Target, a SET domain-containing protein from Alphaproteobacteria: MAPGWRLSPGVLDTRPMATSSGGTRVEVKTSPLHGRGLFASTDIPAGALLGVYPLLILSHEDTERLKPTRIYHYVFYVDEREEDGAVRAAVAFGEISMCNHSPAANADFYVDAAAETVTLTSRVALKAGDEILIDYEDFADEAI

Starting antibody Fv, numbered sequentially along each chain: VH: QVQLQESGPGLVKPSQTLSLTCSFSGFSFSTTRIRVGWIRQPSGKGLEWLAYINYRDKKHYNPSLKSRLTISKDTSKNQVSLKITSVTAADTAVYFCARDDSGAIGYWGQGTLVTVSS VL: DIQMTQSTSSLSASVGDRVTITCRASQRITGLLAWYQQKPGKAVKLLIYYASNLESGVPSRFSGSGSGTDYTLTISSLQQEDFATYFCQQGLTYPFTFGQGTKLEIK

In silico complex, binder last:
Amino acid sequence: MAPGWRLSPGVLDTRPMATSSGGTRVEVKTSPLHGRGLFASTDIPAGALLGVYPLLILSHEDTERLKPTRIYHYVFYVDEREEDGAVRAAVAFGEISMCNHSPAANADFYVDAAAETVTLTSRVALKAGDEILIDYEDFADEAI
Amino acid sequence: QVQLQESGPGLVKPSQTLSLTCSFSGFSFSTTRIRVGWIRQPSGKGLEWLAYINYRDKKHYNPSLKSRLTISKDTSKNQVSLKITSVTAADTAVYFCARDDSGAIGYWGQGTLVTVSS
Amino acid sequence: DIQMTQSTSSLSASVGDRVTITCRASQRITGLLAWYQQKPGKAVKLLIYYASNLESGVPSRFSGSGSGTDYTLTISSLQQEDFATYFCQQGLTYPFTFGQGTKLEIK
């Protein structure tokens, strides 16, 4: 199917996973939306850091090779090459890869290509048990 | 203070193109991560979301009208426009400009009535 | 598309009453639900976002609750200015959809 810059929920594994760089504030669980999702494990104030996750940034060529594979559903957009629009994507290591998408996103993400990280922060206050959702259209490679 | 104001033709003949403009103040696409778009309400009926455009020029349309809708923005003028082609009486409604922040519409215009009539 | 259903189209109540308006989604929306108030001749007003969060400037007599597919708006002690039509809206996925509205009328 056509490529997208959205996370795909849990198509491979529905078991709960141990939390990683998000600490005790977030956990991966089965989502009523799709397969697996990321959830607040405690009450979280607005603007809070939820995690910082390392990225493996792929070359333009490797990004293209990845498009027909299932892993492409889990990648983040990094940038486009000016000459031809060729895209670089990244694989995030950590629970952010299980974060589902919504236009009503309650969390923000920021890709820092120089640091090779993606940062997840709460946009609004979250209650324990709330699913954490990002909007892939809110790519923040520039200050607004 | 955030304000949105609709401007429209009032009356449009069937088969013509309806054009709407939303002028807004108190925010800008260059400084705020938002969506602005259009919701309509036929007389005595419910609300129908039509289209949004976001600060990065991504566009979403109600699929029931998608082939007839075009949304655009002019960031320098703080304006969002909607065109609806091939209108019929079913397009008679009050049209609202709306700003969506994070999935909830915190700011609405007062609405402008558009009547499709011969 | 996610259908939003407000089973009661009209509700009569008196000032001082506790009023509950319900909204049901055709599938789970995980709390991504907003409530709006509409009065004739006035701009539509956001009351509640994310099912239970009160918008700034909205009186504390308004509250929202619910999860999954079933959501409610409660007015704890109805005031004269609260007679209006109330809509729910899901924000989980496009197209965004609204309930058909519940008109709250004076008894």
């Amino acid at each position: 199917m056509a490529p997208g810059w959205r996370l795909s929920p849990g198509v491979l594994d529905t078991r709960p996973m141990a939390t990683s760089s998000g600490g005790t504030r977030v956990e991966v669980k089965t989502s009523p939306l799709h397969g697996r999702g990321l959830f607040a494990s405690t009450d979280i104030p607005a603007g809070a850091l939820l995690g910082v996750y390392p990225l493996l940034i792929l070359s333009h060529e490797d990004t293209e090779r990845l498009k027909p594979t299932r892993i492409y559903h889990y990648v983040f957009y990094v940038d486009e090459r000016e000459e031809d629009g060729a895209v670089r994507a990244a694989v995030a290591f950590g629970e952010i890869s299980m974060c589902n998408h919504s236009p009503a996103a309650n969390a923000d993400f920021y890709v820092d290509a120089a640091a090779e990280t993606v940062t997840l922060t709460s946009r609004v206050a979250l209650k324990a048990g709330d699913e954490i959702l990002i909007d892939y259209e809110d790519f923040a490679d520039e200050a607004i | 203070q955030v304000q949105l104001q609709e401007s429209g033709p009032g009356l449009v003949k069937p088969s013509q193109t309806l054009s709407l403009t939303c002028s807004f103040s108190g925010f800008s696409f260059s400084t705020t991560r938002i969506r602005v778009g259009w919701i309509r309400q036929p007389s005595g009926k419910g609300l129908e979301w039509l289209a949004y455009i976001n600060y990065r020029d991504k566009k979403h349309y109600n699929p029931s009208l998608k082939s007839r809708l075009t949304i655009s923005k002019d960031t320098s003028k703080n304006q969002v426009s909607l065109k609806i082609t091939s209108v019929t009486a079913a397009d008679t409604a009050v049209y609202f400009c709306a700003r969506d922040d994070s999935g909830a519409i915190g700011y609405w215009g007062q609405g402008t009535l558009v009547t499709v009539s011969s | 598309d996610i259908q939003m259903t407000q089973s009661t189209s009209s509700l009569s109540a008196s000032v001082g009453d506790r009023v509950t308006i319900t909204c049901r989604a055709s599938q789970r929306i995980t709390g991504l639900l907003a409530w709006y108030q509409q009065k004739p001749g006035k701009a539509v007003k956001l009351l509640i976002y994310y099912a239970s969060n009160l918008e700034s400037g909205v009186p504390s007599r308004f509250s929202g609750s619910g999860s999954g597919t079933d959501y409610t708006l409660t007015i704890s002690s109805l005031q004269q200015e609260d007679f209006a039509t109330y809509f729910c809206q899901q924000g989980l996925t496009y197209p965004f959809t609204f309930g058909q509205g519940t008109k709250l009328e004076i008894k």

All structures and effects here were predicted by computation and judged at the binding interface, rather than measured.

The first variant combined heavy G103V and light S52Y. The glycine had only grazed target Pro103 and Ala104, while the serine had hydrogen-bonded to target Lys127. Predicted binding was about the same, so the starting design stayed. The valine merely brushed target Ala104, and the tyrosine lay against Lys127, perhaps making up for the lost hydrogen bond.

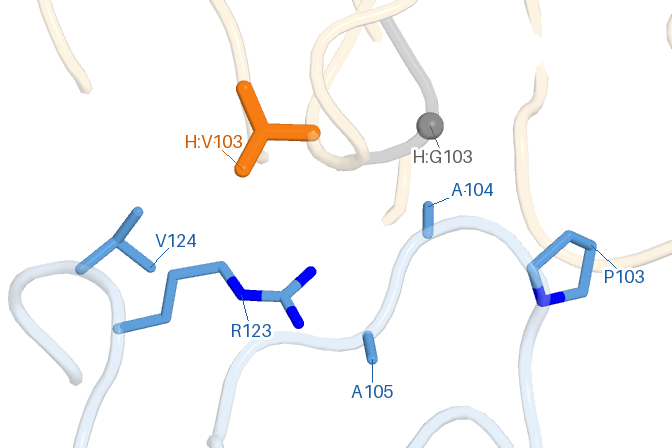
Heavy G103V near target Pro103 and Ala104, with the old residue in gray, the new one in orange and target residues in blue. These views use one predicted model apiece and draw its polar contacts as dashes; the text counts only contacts that most of the models share.

Light S52G and L92F came next, replacing that same serine and a CDR-L3 leucine that rested on target Leu33 and made a backbone hydrogen bond to Ser102. The pair was predicted to weaken binding greatly and was dropped. The complex could not be modelled reliably, so the cause was unclear, though phenylalanine may have been too bulky for the leucine's place.

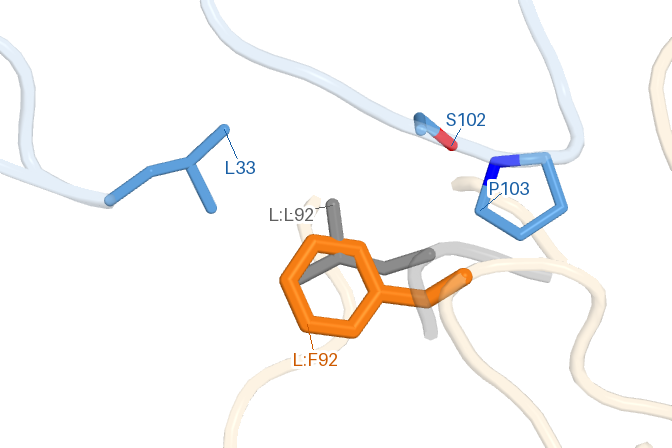
Light L92F with target Leu33, Ser102 and Pro103.

Another variant joined heavy H60E to light S52V and Y94L. The histidine had hydrogen-bonded to target Glu137 and the serine to Lys127, while the tyrosine had packed against Pro103. Predicted binding fell sharply, leaving the starting design in place. No dependable binding arrangement emerged. Charge repulsion from target Glu137 and the loss of a ring against the proline were both plausible causes.

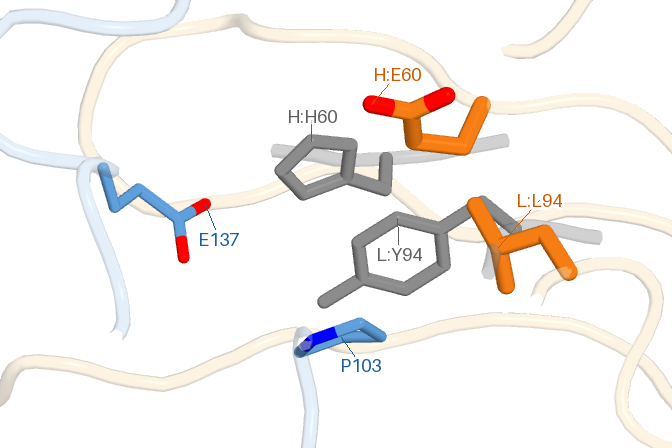
Light Y94L and heavy H60E with target Pro103 and Glu137.

Light L32I and T93E changed a CDR-L1 leucine that sat against target Ala104 and Leu133, and a threonine that skimmed Pro103. This variant was predicted to strengthen binding and became the best design so far. Both new residues touched the target just as their predecessors had, so the contacts did not explain the gain.

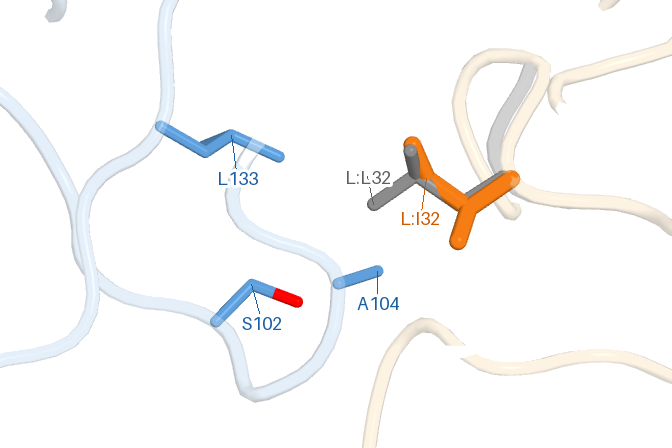
Light L32I with target Ser102, Ala104 and Leu133.

On that background came heavy Y55S and light G91A. The CDR-H2 tyrosine had hydrogen-bonded to the backbone of target Glu137 and Asp138, and the glycine had lightly touched Ser102 through Ala104. Predicted binding hardly moved, and neither mutation was kept. The serine made no lasting contact, and the alanine stayed marginal. A new hydrogen bond from heavy Thr32 to target Asp138 may have compensated.

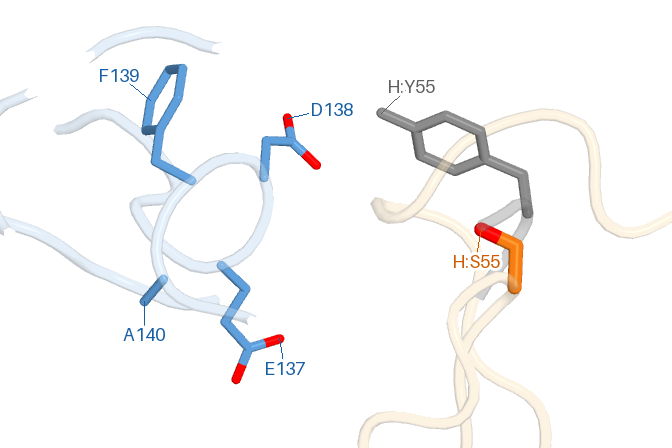
Heavy Y55S with target Glu137, Asp138 and Phe139.

Heavy Y55T was then paired with light Y50T. The latter tyrosine, in CDR-L2, had covered target Ala104, Asn106 and Val124 and hydrogen-bonded to the backbone of Ala104 and Ala105. The variant was predicted to weaken binding and was discarded. Neither threonine held a stable contact. Since the previous variant had tolerated losing heavy Tyr55, the missing light-chain ring was the likelier cause.

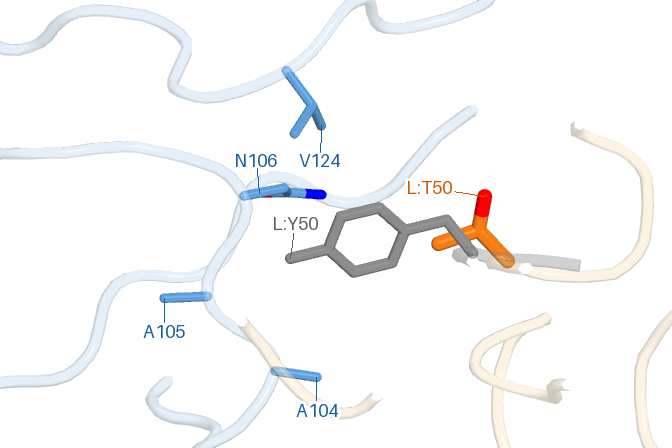
Light Y50T with target Ala104, Asn106 and Val124.

Heavy N54R and light I32A replaced a CDR-H2 asparagine that just reached target Glu137 and the isoleucine lying against Ala104 and Leu133. Predicted binding strengthened, and both were carried forward. The arginine formed salt bridges with target Asp135, Glu137 and Asp138, whereas the alanine kept only a faint touch on Ala104. Heavy Arg35 and light Tyr94 also engaged target Glu137. Positive charge seemed to suit this acidic loop, although neither mutation was tested alone.

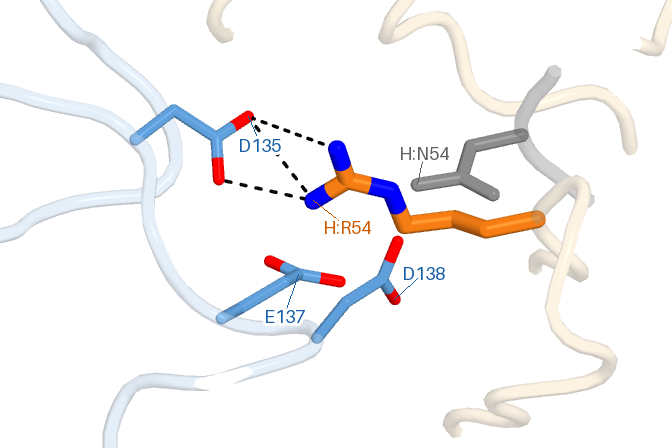
Heavy N54R with target Asp135, Glu137 and Asp138.

The next variant carried heavy R33G, Y55S and H60K. The arginine had leaned on target Asp135, the tyrosine by then had no persistent contact, and the histidine had hydrogen-bonded to Glu137. There was little change in predicted binding, so the set was left behind. The glycine and lysine only brushed the target, and the serine stayed out of contact. Other side chains on the acidic loop may have made those lost contacts dispensable.

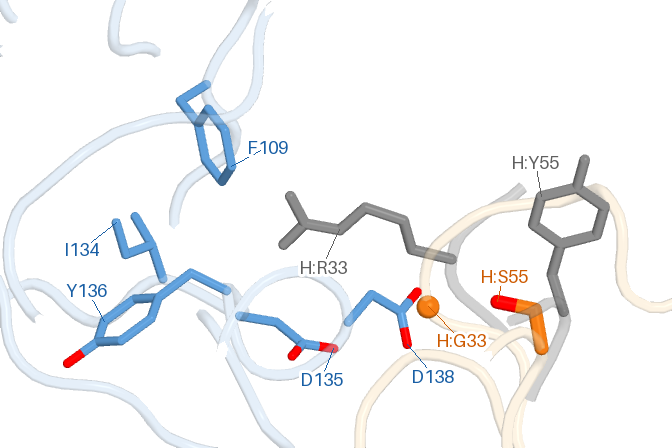
Heavy R33G and Y55S with target Asp135, Tyr136 and Asp138.

Heavy K58R was tested alone, at a lysine that had glanced off target Glu137 and Asp138. It left predicted binding essentially unchanged and was not adopted. The arginine hydrogen-bonded to the backbone of target Glu137 and formed a salt bridge with Asp141. The cost of stripping water from charged groups may have offset these contacts.

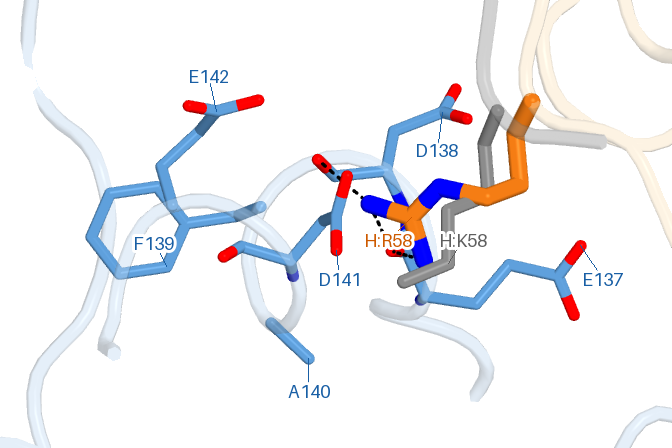
Heavy K58R with target Glu137, Asp138 and Asp141.

Heavy K58R then returned with heavy D101S and light Y50F. The CDR-H3 aspartate had made no steady contact, and the tyrosine had packed against target Ala104, Asn106 and Val124, by then without its hydrogen bonds. Together they were predicted to strengthen binding, giving a new best design so far. The phenylalanine kept that packing and added target Ala105, the arginine rested on Glu137, and the serine stayed unengaged. Because heavy K58R alone had been neutral, the gain probably came from shedding an unused hydroxyl, removing a negative charge, or both.

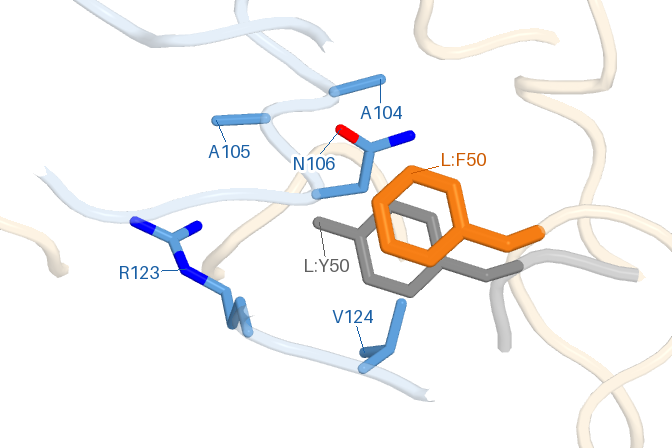
Light Y50F with target Ala104, Ala105, Asn106 and Val124.

Heavy R54Y and light L92S replaced the arginine bridging target Asp135, Glu137 and Asp138 and the leucine against Leu33. Binding was predicted to weaken, and the pair was set aside. The tyrosine hydrogen-bonded to target Asp135 but could not form salt bridges. The serine preserved the backbone bond to target Ser102 but lost the hydrophobic contact with Leu33. Either loss could have been responsible.

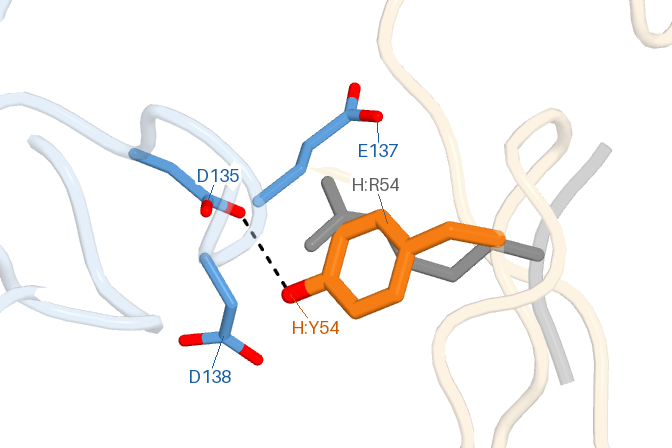
Heavy R54Y with target Asp135, Glu137 and Asp138.

Heavy R54N and R58K restored two starting residues, in place of the salt-bridging arginine and the one resting on target Glu137. Predicted binding stayed about level, and the best design so far kept both arginines. The asparagine scarcely reached target Glu137, while the lysine packed against it. Heavy Tyr55 picked up target Asp138 and the Phe139 backbone, possibly filling in. The salt bridges therefore looked less essential than their appearance suggested.

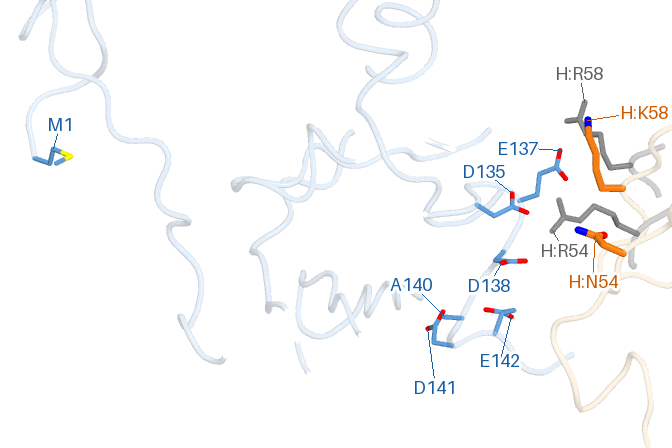
Heavy R54N and R58K with target Asp135, Glu137, Asp138 and Asp141.

Heavy R56K and light F50R changed an arginine salt-bridged to target Asp141 and the ring covering Ala104 through Asn106 and Val124. This combination was predicted to weaken binding and was not kept. The lysine still touched target Asp141, but without the salt bridge. The new arginine hydrogen-bonded to the backbone of target Ala104 but no longer packed on either alanine. A flat ring probably suited that patch better, though the lost bridge may also have mattered.

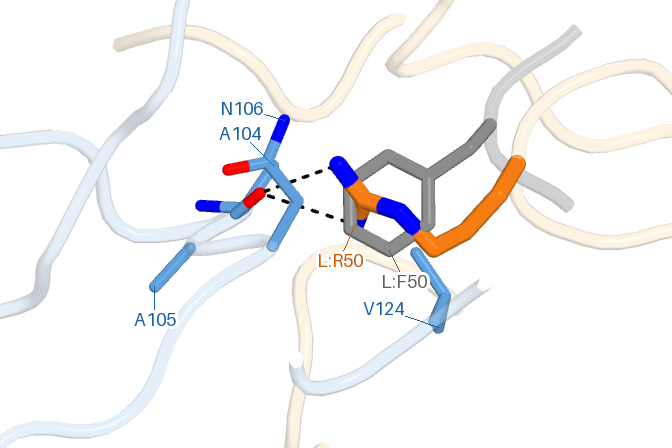
Light F50R with target Ala104, Ala105, Asn106 and Val124.

Heavy R54S came with light F50Y and G91S, altering the arginine on the acidic loop, the same phenylalanine, and a glycine bonded backbone to backbone with target Ala104. Weaker binding was predicted, so the best design so far stood. Heavy Ser54 offered a hydrogen bond to target Glu137 in place of the salt bridges. Light Tyr50 hydrogen-bonded to target Asn106 but lost Ala105, and light Ser91 kept the backbone bond. Lost charge or the added hydroxyls could have contributed, but their effects could not be separated.

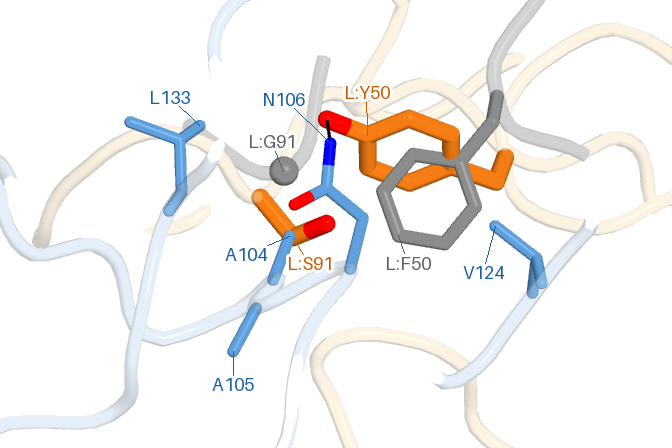
Light F50Y and G91S with target Ala104, Asn106, Val124 and Leu133.

Light T30N changed a single CDR-L1 residue that had packed against target Leu33. It was predicted to strengthen binding and was kept. The asparagine instead lay against target Glu131 and hydrogen-bonded to its backbone. Its amide likely reached a partner that the shorter threonine could not.

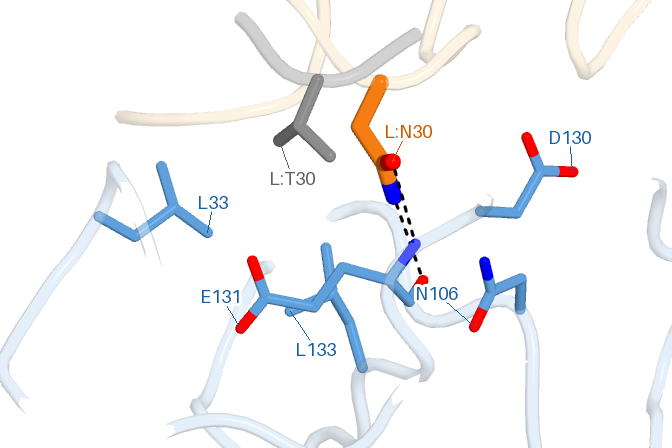
Light T30N with target Leu33, Glu131 and Leu133.

That variant was the best overall and was predicted to bind far more strongly than the start. It carried heavy N54R, K58R and D101S with light T30N, L32A, Y50F and T93E.

Final design: VH: QVQLQESGPGLVKPSQTLSLTCSFSGFSFSTTRIRVGWIRQPSGKGLEWLAYIRYRDRKHYNPSLKSRLTISKDTSKNQVSLKITSVTAADTAVYFCARDSSGAIGYWGQGTLVTVSS VL: DIQMTQSTSSLSASVGDRVTITCRASQRINGALAWYQQKPGKAVKLLIYFASNLESGVPSRFSGSGSGTDYTLTISSLQQEDFATYFCQQGLEYPFTFGQGTKLEIK

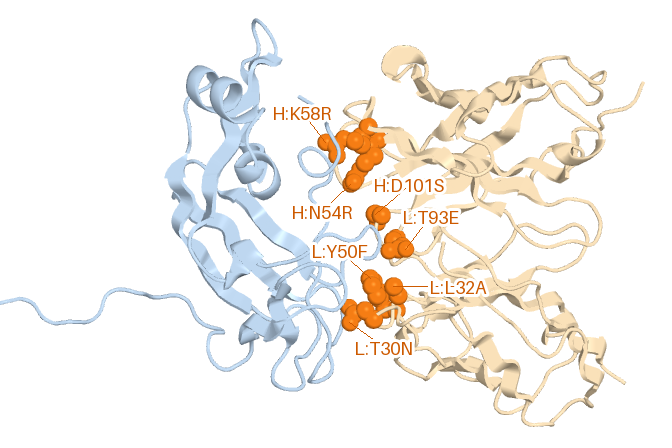
The whole final complex, with the target in pale blue, the binder in pale orange and side chains that differ from the start as orange spheres.

Overall, the predictions favored light-chain aromatics around the target loop containing Pro103. Light Phe50 covered target Ala104 through Asn106 and Val124, while light Tyr94 and Phe96 met the proline. They also favored keeping light Leu92 against target Leu33 and placing asparagine at light 30 to reach the target Glu131 backbone, the only gain traced to a single mutation.

On the heavy chain, the favored design met acidic residues with positive charge: heavy Arg35 and Arg54 at target Asp135, heavy Arg54 also at target Glu137, and heavy Arg56 at target Glu80. Individual contacts along the acidic loop appeared partly interchangeable, and extra salt bridges did not reliably improve predicted binding.

The changes to avoid, each seen only in combination, were threonine or arginine at light 50, phenylalanine or serine at light 92, leucine at light 94, tyrosine or serine at heavy 54, and glutamate at heavy 60, facing the target's acidic loop.